Mutating a nanobody against an addiction module antidote protein

The target is an addiction module antidote protein from Burkholderiales, or possibly one domain of it: MAELYRDDPALALDVINDVIAGGDQGELLTVLRQLTQAFGGVQAVAGQAGLNPTQLYRTLSAQGNPALSSLTSILKAMGLRLAVRPI

The starting nanobody is: QVQLVESGGGLVQAGGSLRLSCVVSGSNLSASITGWYRQAPGKQRELVAAISSRSSTRYVDSVKGRFTISKDNAKKTVYLQMNSLKPEDTADYFCNLQIFGPSPIDVWGQGTQVTVSS

Folding the sequences together gives this model.
Amino acid sequence: MAELYRDDPALALDVINDVIAGGDQGELLTVLRQLTQAFGGVQAVAGQAGLNPTQLYRTLSAQGNPALSSLTSILKAMGLRLAVRPI
Amino acid sequence: QVQLVESGGGLVQAGGSLRLSCVVSGSNLSASITGWYRQAPGKQRELVAAISSRSSTRYVDSVKGRFTISKDNAKKTVYLQMNSLKPEDTADYFCNLQIFGPSPIDVWGQGTQVTVSS
């Protein structure tokens, strides 16, 4: 449910953290794209990140390699920020 | 191959309790969100509660304080404890599993009926 994720990012955050534990960039980008689509706000997420929807899909493809600033902007549009935690 | 089987529904008096179970086969629960939904006759299916792979939870307002979602990863089972049941809770209850990743999954169980008598 799109509204479920947007109002409370904890569910989406847990999914993202499970994928990060695996270390695969392609999977992470794919999951991020799926979450932006599942939120029903692909245009809003893209707009807030400074991207159109086509650019968002391309940036978050399994073969993408986004600049750190692009990734940070997309996460911020989803109500998230990067943090570093000890293993 | 991924299947969800709900159980635990039945007839119960108002104020009573039931615990629903959703057993997942054919997958693990990593990178997942599992939800309980319900559908009353003539109404659309609505979310009741959801739990993530790391146990973050969310509830709709009408069940907060009465229902608790939980899971047991070893048994691949998601539970919905329903306390202080009301006639308005009468519905078919369905389990949904979403798994994210390169082979995404979005599957539903067959449902289990809950009937709350006044």

The site is mostly helical. It combines the target's hydrophobic L4, Y5, L11, V15, V31 and L35 with its acidic D14, D18, D24 and E27, and polar residues such as N17 and Q34. Numbering runs sequentially along each chain, with no antibody scheme. All structures and binding changes here are computer predictions, not laboratory observations. Each variant is compared with the parent sequence, the best design so far, and mutations always belong to the nanobody.

What does R54N/T57H/G101S do? In CDR2, R54 lies along the target's D14 and N17 and forms a salt bridge with D18, while T57 grazes L11. In CDR3, the backbone of G101 hydrogen-bonds to the target's Q34. The result is a large predicted loss, with no reliable binding pose. Asparagine has neither arginine's charge nor its reach, a plausible cause, though the other mutations may contribute.

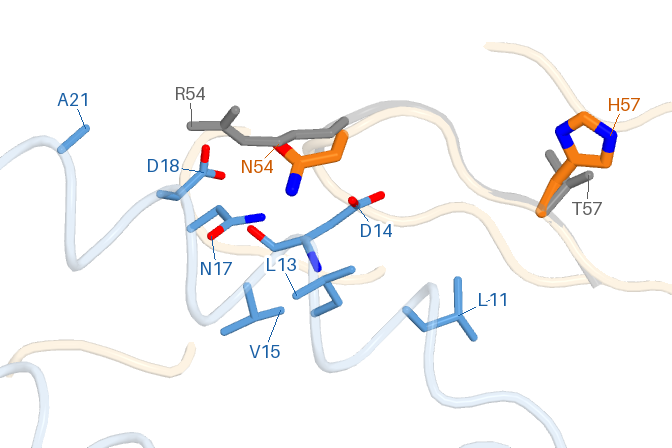
R54N and T57H overlaid on the parent's pose near target L11, D14, N17 and D18, with old side chains gray, new ones orange and target residues blue. Throughout, dashed lines are the polar contacts of just the one model drawn; some don't hold up in repeat predictions, and the text doesn't count them.

How does S30I/S52L/S55L/G101D fare? S52 sits against the target's L11 and hydrogen-bonds to D14. S30 and S55 only brush the target's D18 and D14, respectively, and G101 bonds to its Q34. Predicted binding is much weaker, and the model cannot place the nanobody with confidence. Leucines may crowd the target's D14, and the added aspartate may be unwelcome on an acidic surface.

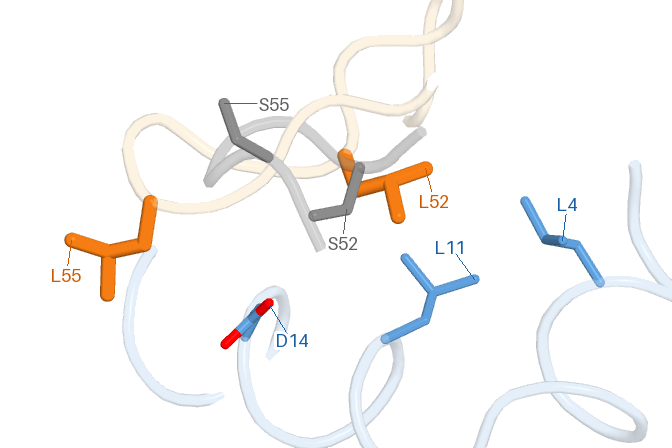
S52L and S55L with target L4, L11 and D14.

What about S55G/Q98E/P102R? S55 lightly touches the target's D14, Q98 hydrogen-bonds to its Y5, and P102 rests on its E27. This is a predicted gain, and the variant becomes the parent sequence. R102 forms salt bridges with the target's D24 and E27, bonds to E27 through its backbone, and packs against G26, T30 and A62. E98 trades the Y5 bond for contact with the target's M1, while G55 still just grazes D14. Charge pairing is an attractive explanation, but arginine's share is not isolated.

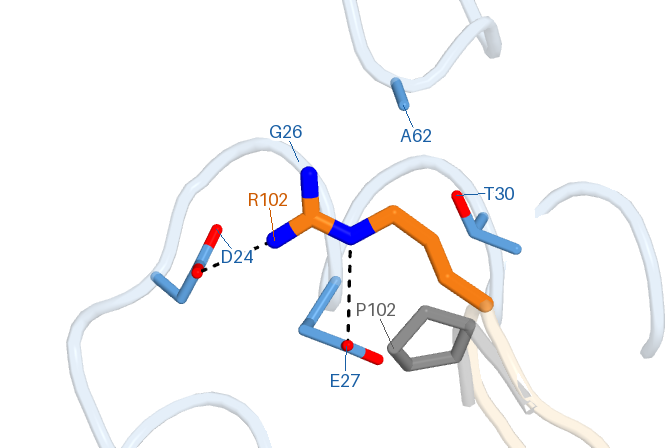
P102R with target D24, G26, E27, T30 and A62.

Does R54H/R58E help or hurt? R54 pairs with the target's D18, and R58 packs against its L4 and hydrogen-bonds to that residue's backbone. The pair is predicted to be very harmful, leaving no dependable pose. Histidine is shorter and mostly neutral, and glutamate reverses a charge, so CDR2 probably becomes a poorer match for the acidic target.

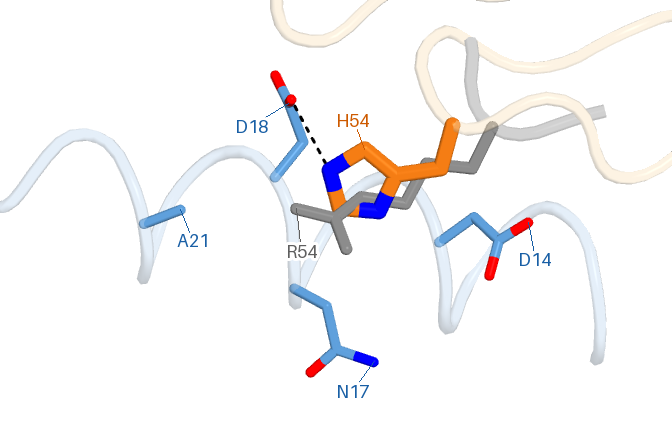
R54H with target D14, N17, D18 and A21.

What happens with E98Q/F100R? E98 touches the target's M1, and the F100 ring nestles among its V15, V31, Q34 and L35. The variant is expected to be a far weaker binder, and its pose is uncertain. Glutamine at 98 was compatible with the starting complex, so suspicion falls on F100R, which would bury a charge in a largely hydrophobic patch.

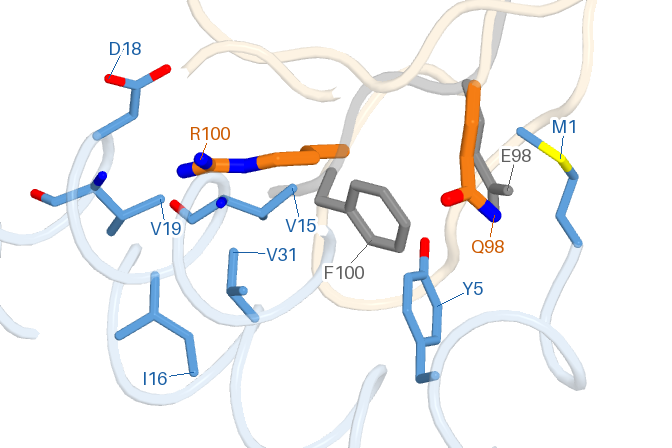
F100R and E98Q overlaid on the parent's pose, with target residues including M1, Y5, V15 and V31.

Is there room for S32V/S52N? S32 in CDR1 skims the target's V15, and S52 contacts its L11 and D14. Predicted binding is much weaker, with no convincing pose. Asparagine can still hydrogen-bond, but it may be too large this close to the target helix. An effect of valine on CDR1 cannot be excluded.

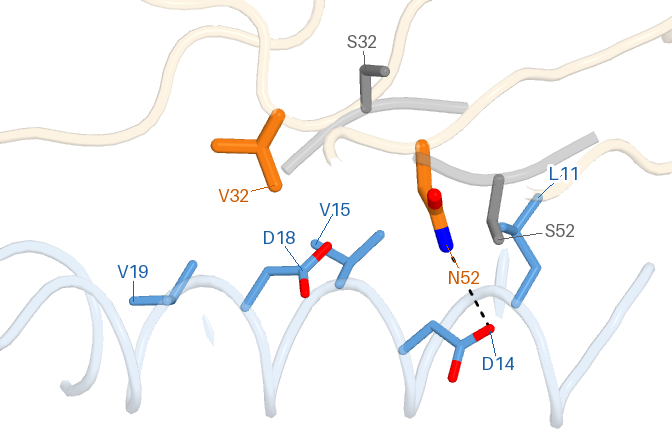
S52N and S32V with target L11, D14, V15, D18 and V19.

Where does S30I/R54H/S56Y/F100V lead? S30 borders the target's D18 and R54 pairs with it. S56 touches the target's A10 and bonds to D14 through both backbone and side chain, while F100 covers the patch around V31. A large predicted loss follows, and no pose is trustworthy. The variant gives up a charge, a small hydrogen-bond donor and an aromatic ring together, any of which could matter.

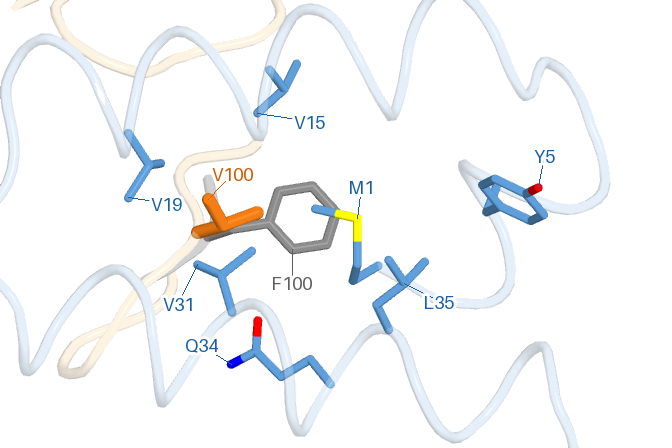
F100V with target residues including Y5, V15, V31, Q34 and L35.

What comes of S52G/S103E? S52 packs on the target's L11 and hydrogen-bonds to D14, whereas S103 has no consistent contact. Predicted binding is stronger, and both mutations are carried forward. G52 barely reaches the target, but the backbones of R54 and G55 now hydrogen-bond to its D14. E103 has no steady partner either. The likely reading is that removing a side chain lets CDR2 settle around the aspartate, gaining more than the serine supplied.

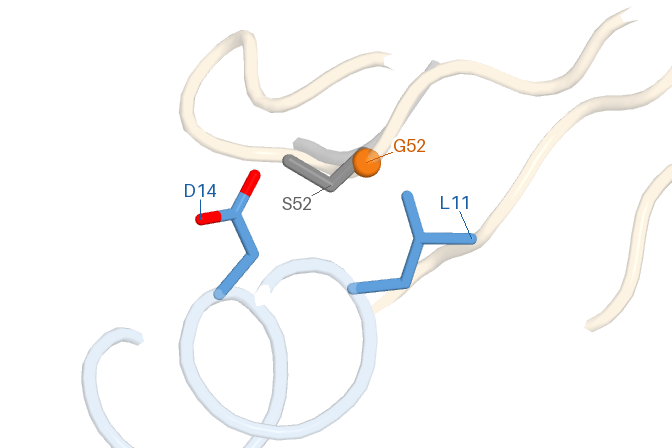
S52G with target L11 and D14.

How does the interface respond to I33F/I51L/R54Y? I33 packs against the target's Y5, L11 and V15, I51 grazes L11, and R54 engages D14, N17 and D18. The combination is predicted to be very harmful, and the model settles on no clear pose. Tyrosine cannot replace the salt bridge, and phenylalanine may overfill the space that isoleucine occupies.

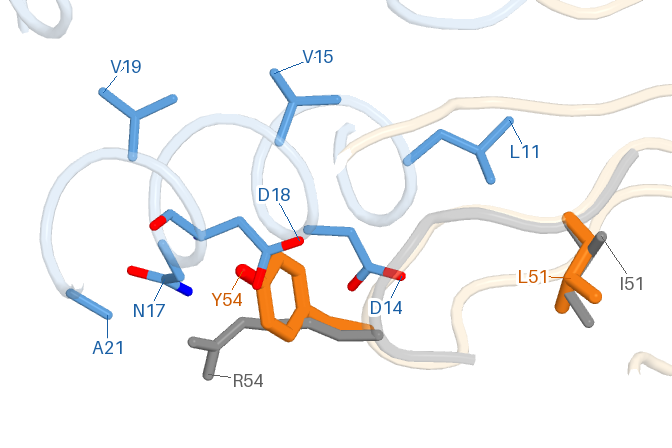
R54Y and I51L overlaid on the parent's pose, with target residues including L11, D14, N17 and D18.

And S32T/G52S/R58K/G101L? S32 brushes the target's V15, and G52 its L11 and D14. R58 bonds to the backbone of the target's E3 and L4, and G101 to its Q34. This variant is expected to be a much weaker binder and has no reliable pose. Restoring serine may undo the new CDR2 bonds, but serine was tolerated earlier, so the size of the loss suggests other contributions, perhaps from replacing the flexible G101.

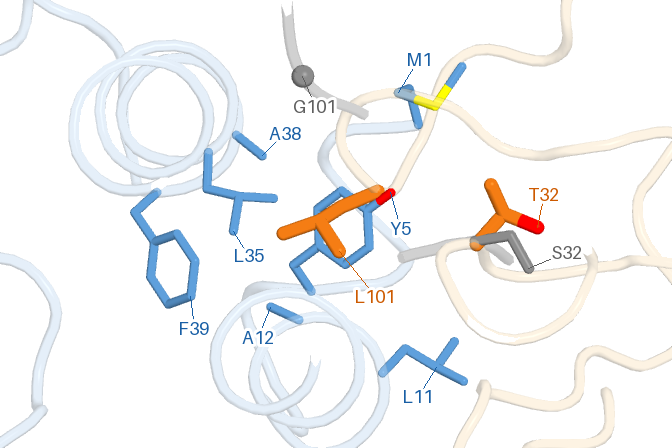
G101L and S32T overlaid on the parent's pose, with target residues including M1, Y5, L11 and L35.

What is the effect of S30R/R58K/F100Y/P104L? S30 and P104 just reach the target's D18 and Q34, respectively. R58 lies by the target's E3 and L4, and F100 sits on its hydrophobic patch. The variant brings a predicted gain and becomes the parent sequence. Y100 keeps the ring's packing and adds a hydrogen bond to the target's Y5. R30 packs on the target's D18 and forms a salt bridge with E27, while R102 loses its own bridge and backbone bond to E27. K58 keeps the bond to the target's E3 and packs on L4 and L11, and L104 rests on Q34. Several small additions may add up, though none can be credited alone.

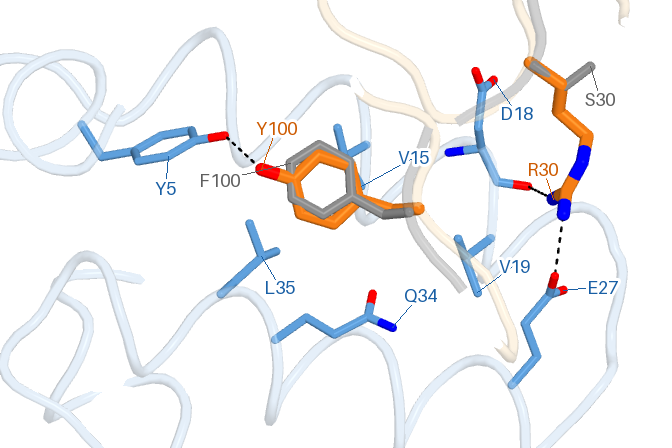
F100Y and S30R with target residues including Y5, V15, D18, E27 and L35.

How does G52L/S56M/Y100A/R102Y compare? G52 and S56 flank the target's D14, Y100 spans the patch from its Y5 to L35, and R102 pairs with its D24. Predicted binding is far weaker, with no credible pose. The variant probably puts bulk where CDR2 has little room while emptying the space that the CDR3 ring fills.

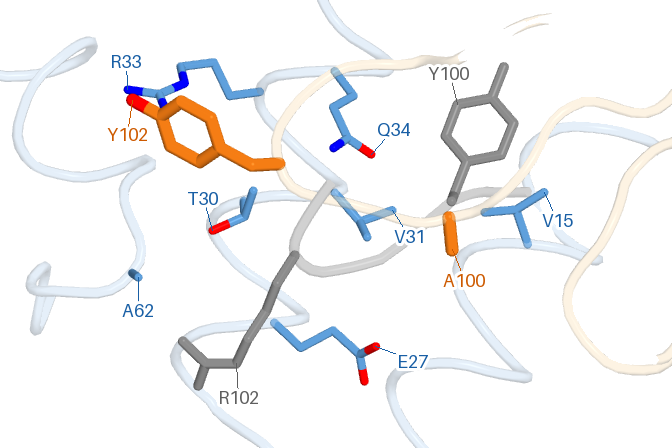
Y100A and R102Y overlaid on the parent's pose, with target residues including V15, E27, V31 and Q34.

What follows from A31Y/G55K/E98F/Y100W? The backbones of A31 and G55 bond to the target's D18 and D14, respectively. E98 touches the target's M1, and Y100 bonds to its Y5. The outcome is a large predicted loss, although a pose is retained. Y31 adds packing on the target's D18, V19 and E27 and bonds to the backbone of G22 and G23. K55 and F98 keep their predecessors' contacts. W100 packs on the target's Y5 but loses the hydrogen bond and the V31 contact, and R54 loses its bond to N17. Larger side chains may shift the fit, but the contacts do not fully explain so large a drop.

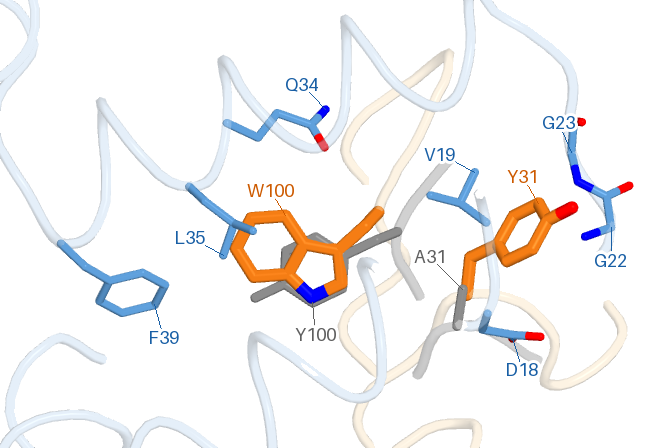
Y100W and A31Y with target residues including D18, V19, G22, G23, Q34 and L35.

Does N96R/R102H make a difference? N96 barely reaches the target's M1, while R102 pairs with its D24 and packs on G26 and E27. The pair is predicted to be harmless but no improvement, so the parent sequence stays. H102 hydrogen-bonds to the target's D24 and still touches E27. R96 finds no steady partner, E98 leaves the target's M1, and S53 loses a bond to the backbone of D14. With R30 present near E27, a neutral hydrogen bond may be enough at 102.

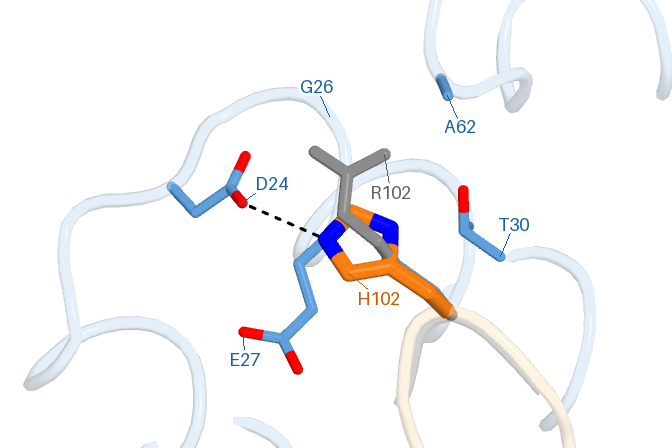
R102H with target D24, G26, E27, T30 and A62.

What does S56D/N96Y/E98D bring? S56 hydrogen-bonds to the target's D14, and N96 and E98 lie near its M1. The variant is expected to be a far weaker binder, and no pose can be trusted. Aspartate at 56 would face another aspartate, likely turning a hydrogen bond into repulsion, though the CDR3 mutations may also count.

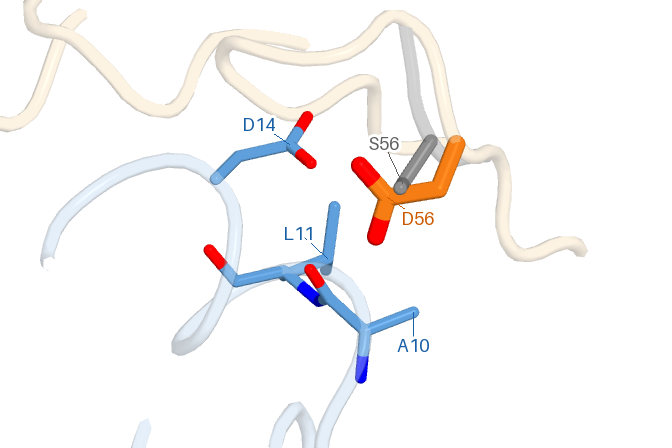
S56D overlaid on the parent's pose, with target A10, L11 and D14.

How about A31G/G52A/Y100F/G101L? A31 bonds to the target's D18, G52 skims L11 and D14, Y100 bonds to Y5, and G101 to Q34. Predicted binding is weaker. G31 keeps its backbone bond and A52 packs on the target's L11 and D14, but F100 lacks the Y5 bond and the L35 contact. L101 gives up the bond to the target's Q34 and only grazes E27 and T30. The lost CDR3 bonds plausibly outweigh the extra packing in CDR2.

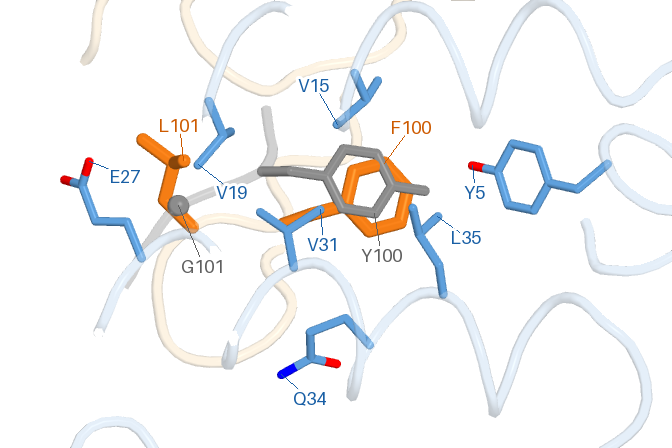
Y100F and G101L with target residues including Y5, V15, E27, V31 and Q34.

What is the result of G52N/S53G/S56N/E103V? G52 and S56 sit beside the target's D14, S53 bonds to its D18 and the backbone of D14, and E103 brushes Q34. These mutations are predicted to be very harmful, and the pose is unresolved. Asparagines may crowd the loop, while glycine removes the S53 hydroxyl.

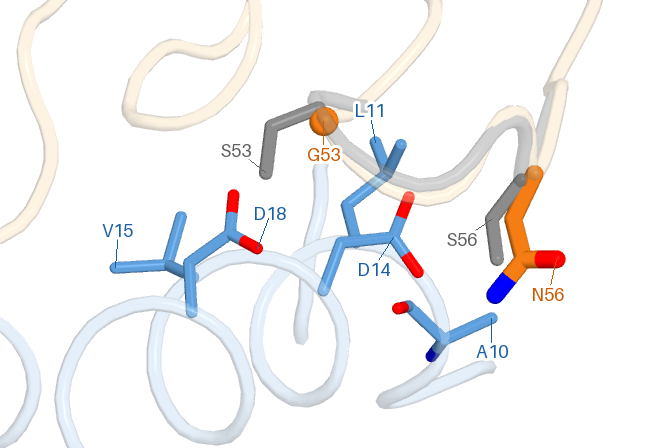
S56N and S53G overlaid on the parent's pose, with target A10, L11, D14, V15 and D18.

The best design carries S30R/S52G/S55G/R58K/Q98E/F100Y/P102R/S103E/P104L. Its predicted binding is much stronger than that of the start, with moderate confidence in the modelled interface. Its sequence is: QVQLVESGGGLVQAGGSLRLSCVVSGSNLRASITGWYRQAPGKQRELVAAIGSRGSTKYVDSVKGRFTISKDNAKKTVYLQMNSLKPEDTADYFCNLEIYGRELIDVWGQGTQVTVSS

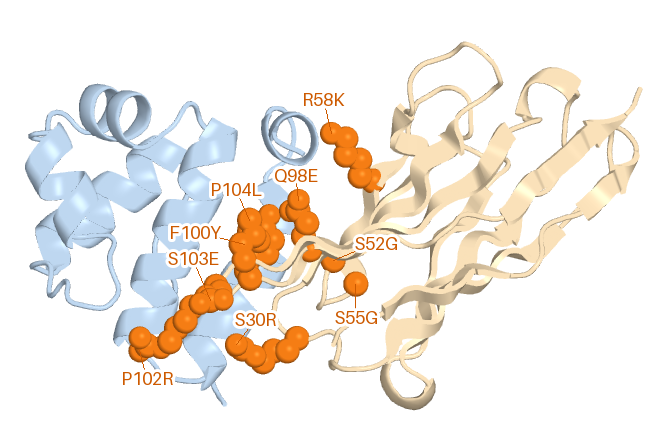
The final complex, with the target pale blue, the nanobody pale orange and side chains that differ from the start as orange spheres.

The predictions favor a compact CDR2 around the target's D14 and D18: glycine at 52 and 55, serine at 53 and 56, and arginine at 54. Every variant replacing R54 or S56, or putting anything larger than serine at 52, shows a large predicted loss. Mutations always came in groups, so these repeated patterns are better evidence than any single result.

On the hydrophobic patch, the predictions favor I33 against the target's Y5, L11 and V15, and tyrosine or phenylalanine at 100 against V15, V31 and L35, with tyrosine also bonding to Y5. They favor keeping G101 beside the target's Q34. At the edges, they favor positive or hydrogen-bonding side chains: R30 by the target's E27, lysine or arginine at 58 by E3 and L4, and arginine or histidine at 102 by D24. They weigh against bulk or negative charge near the target's D14, and against a small, charged or oversized residue at 100.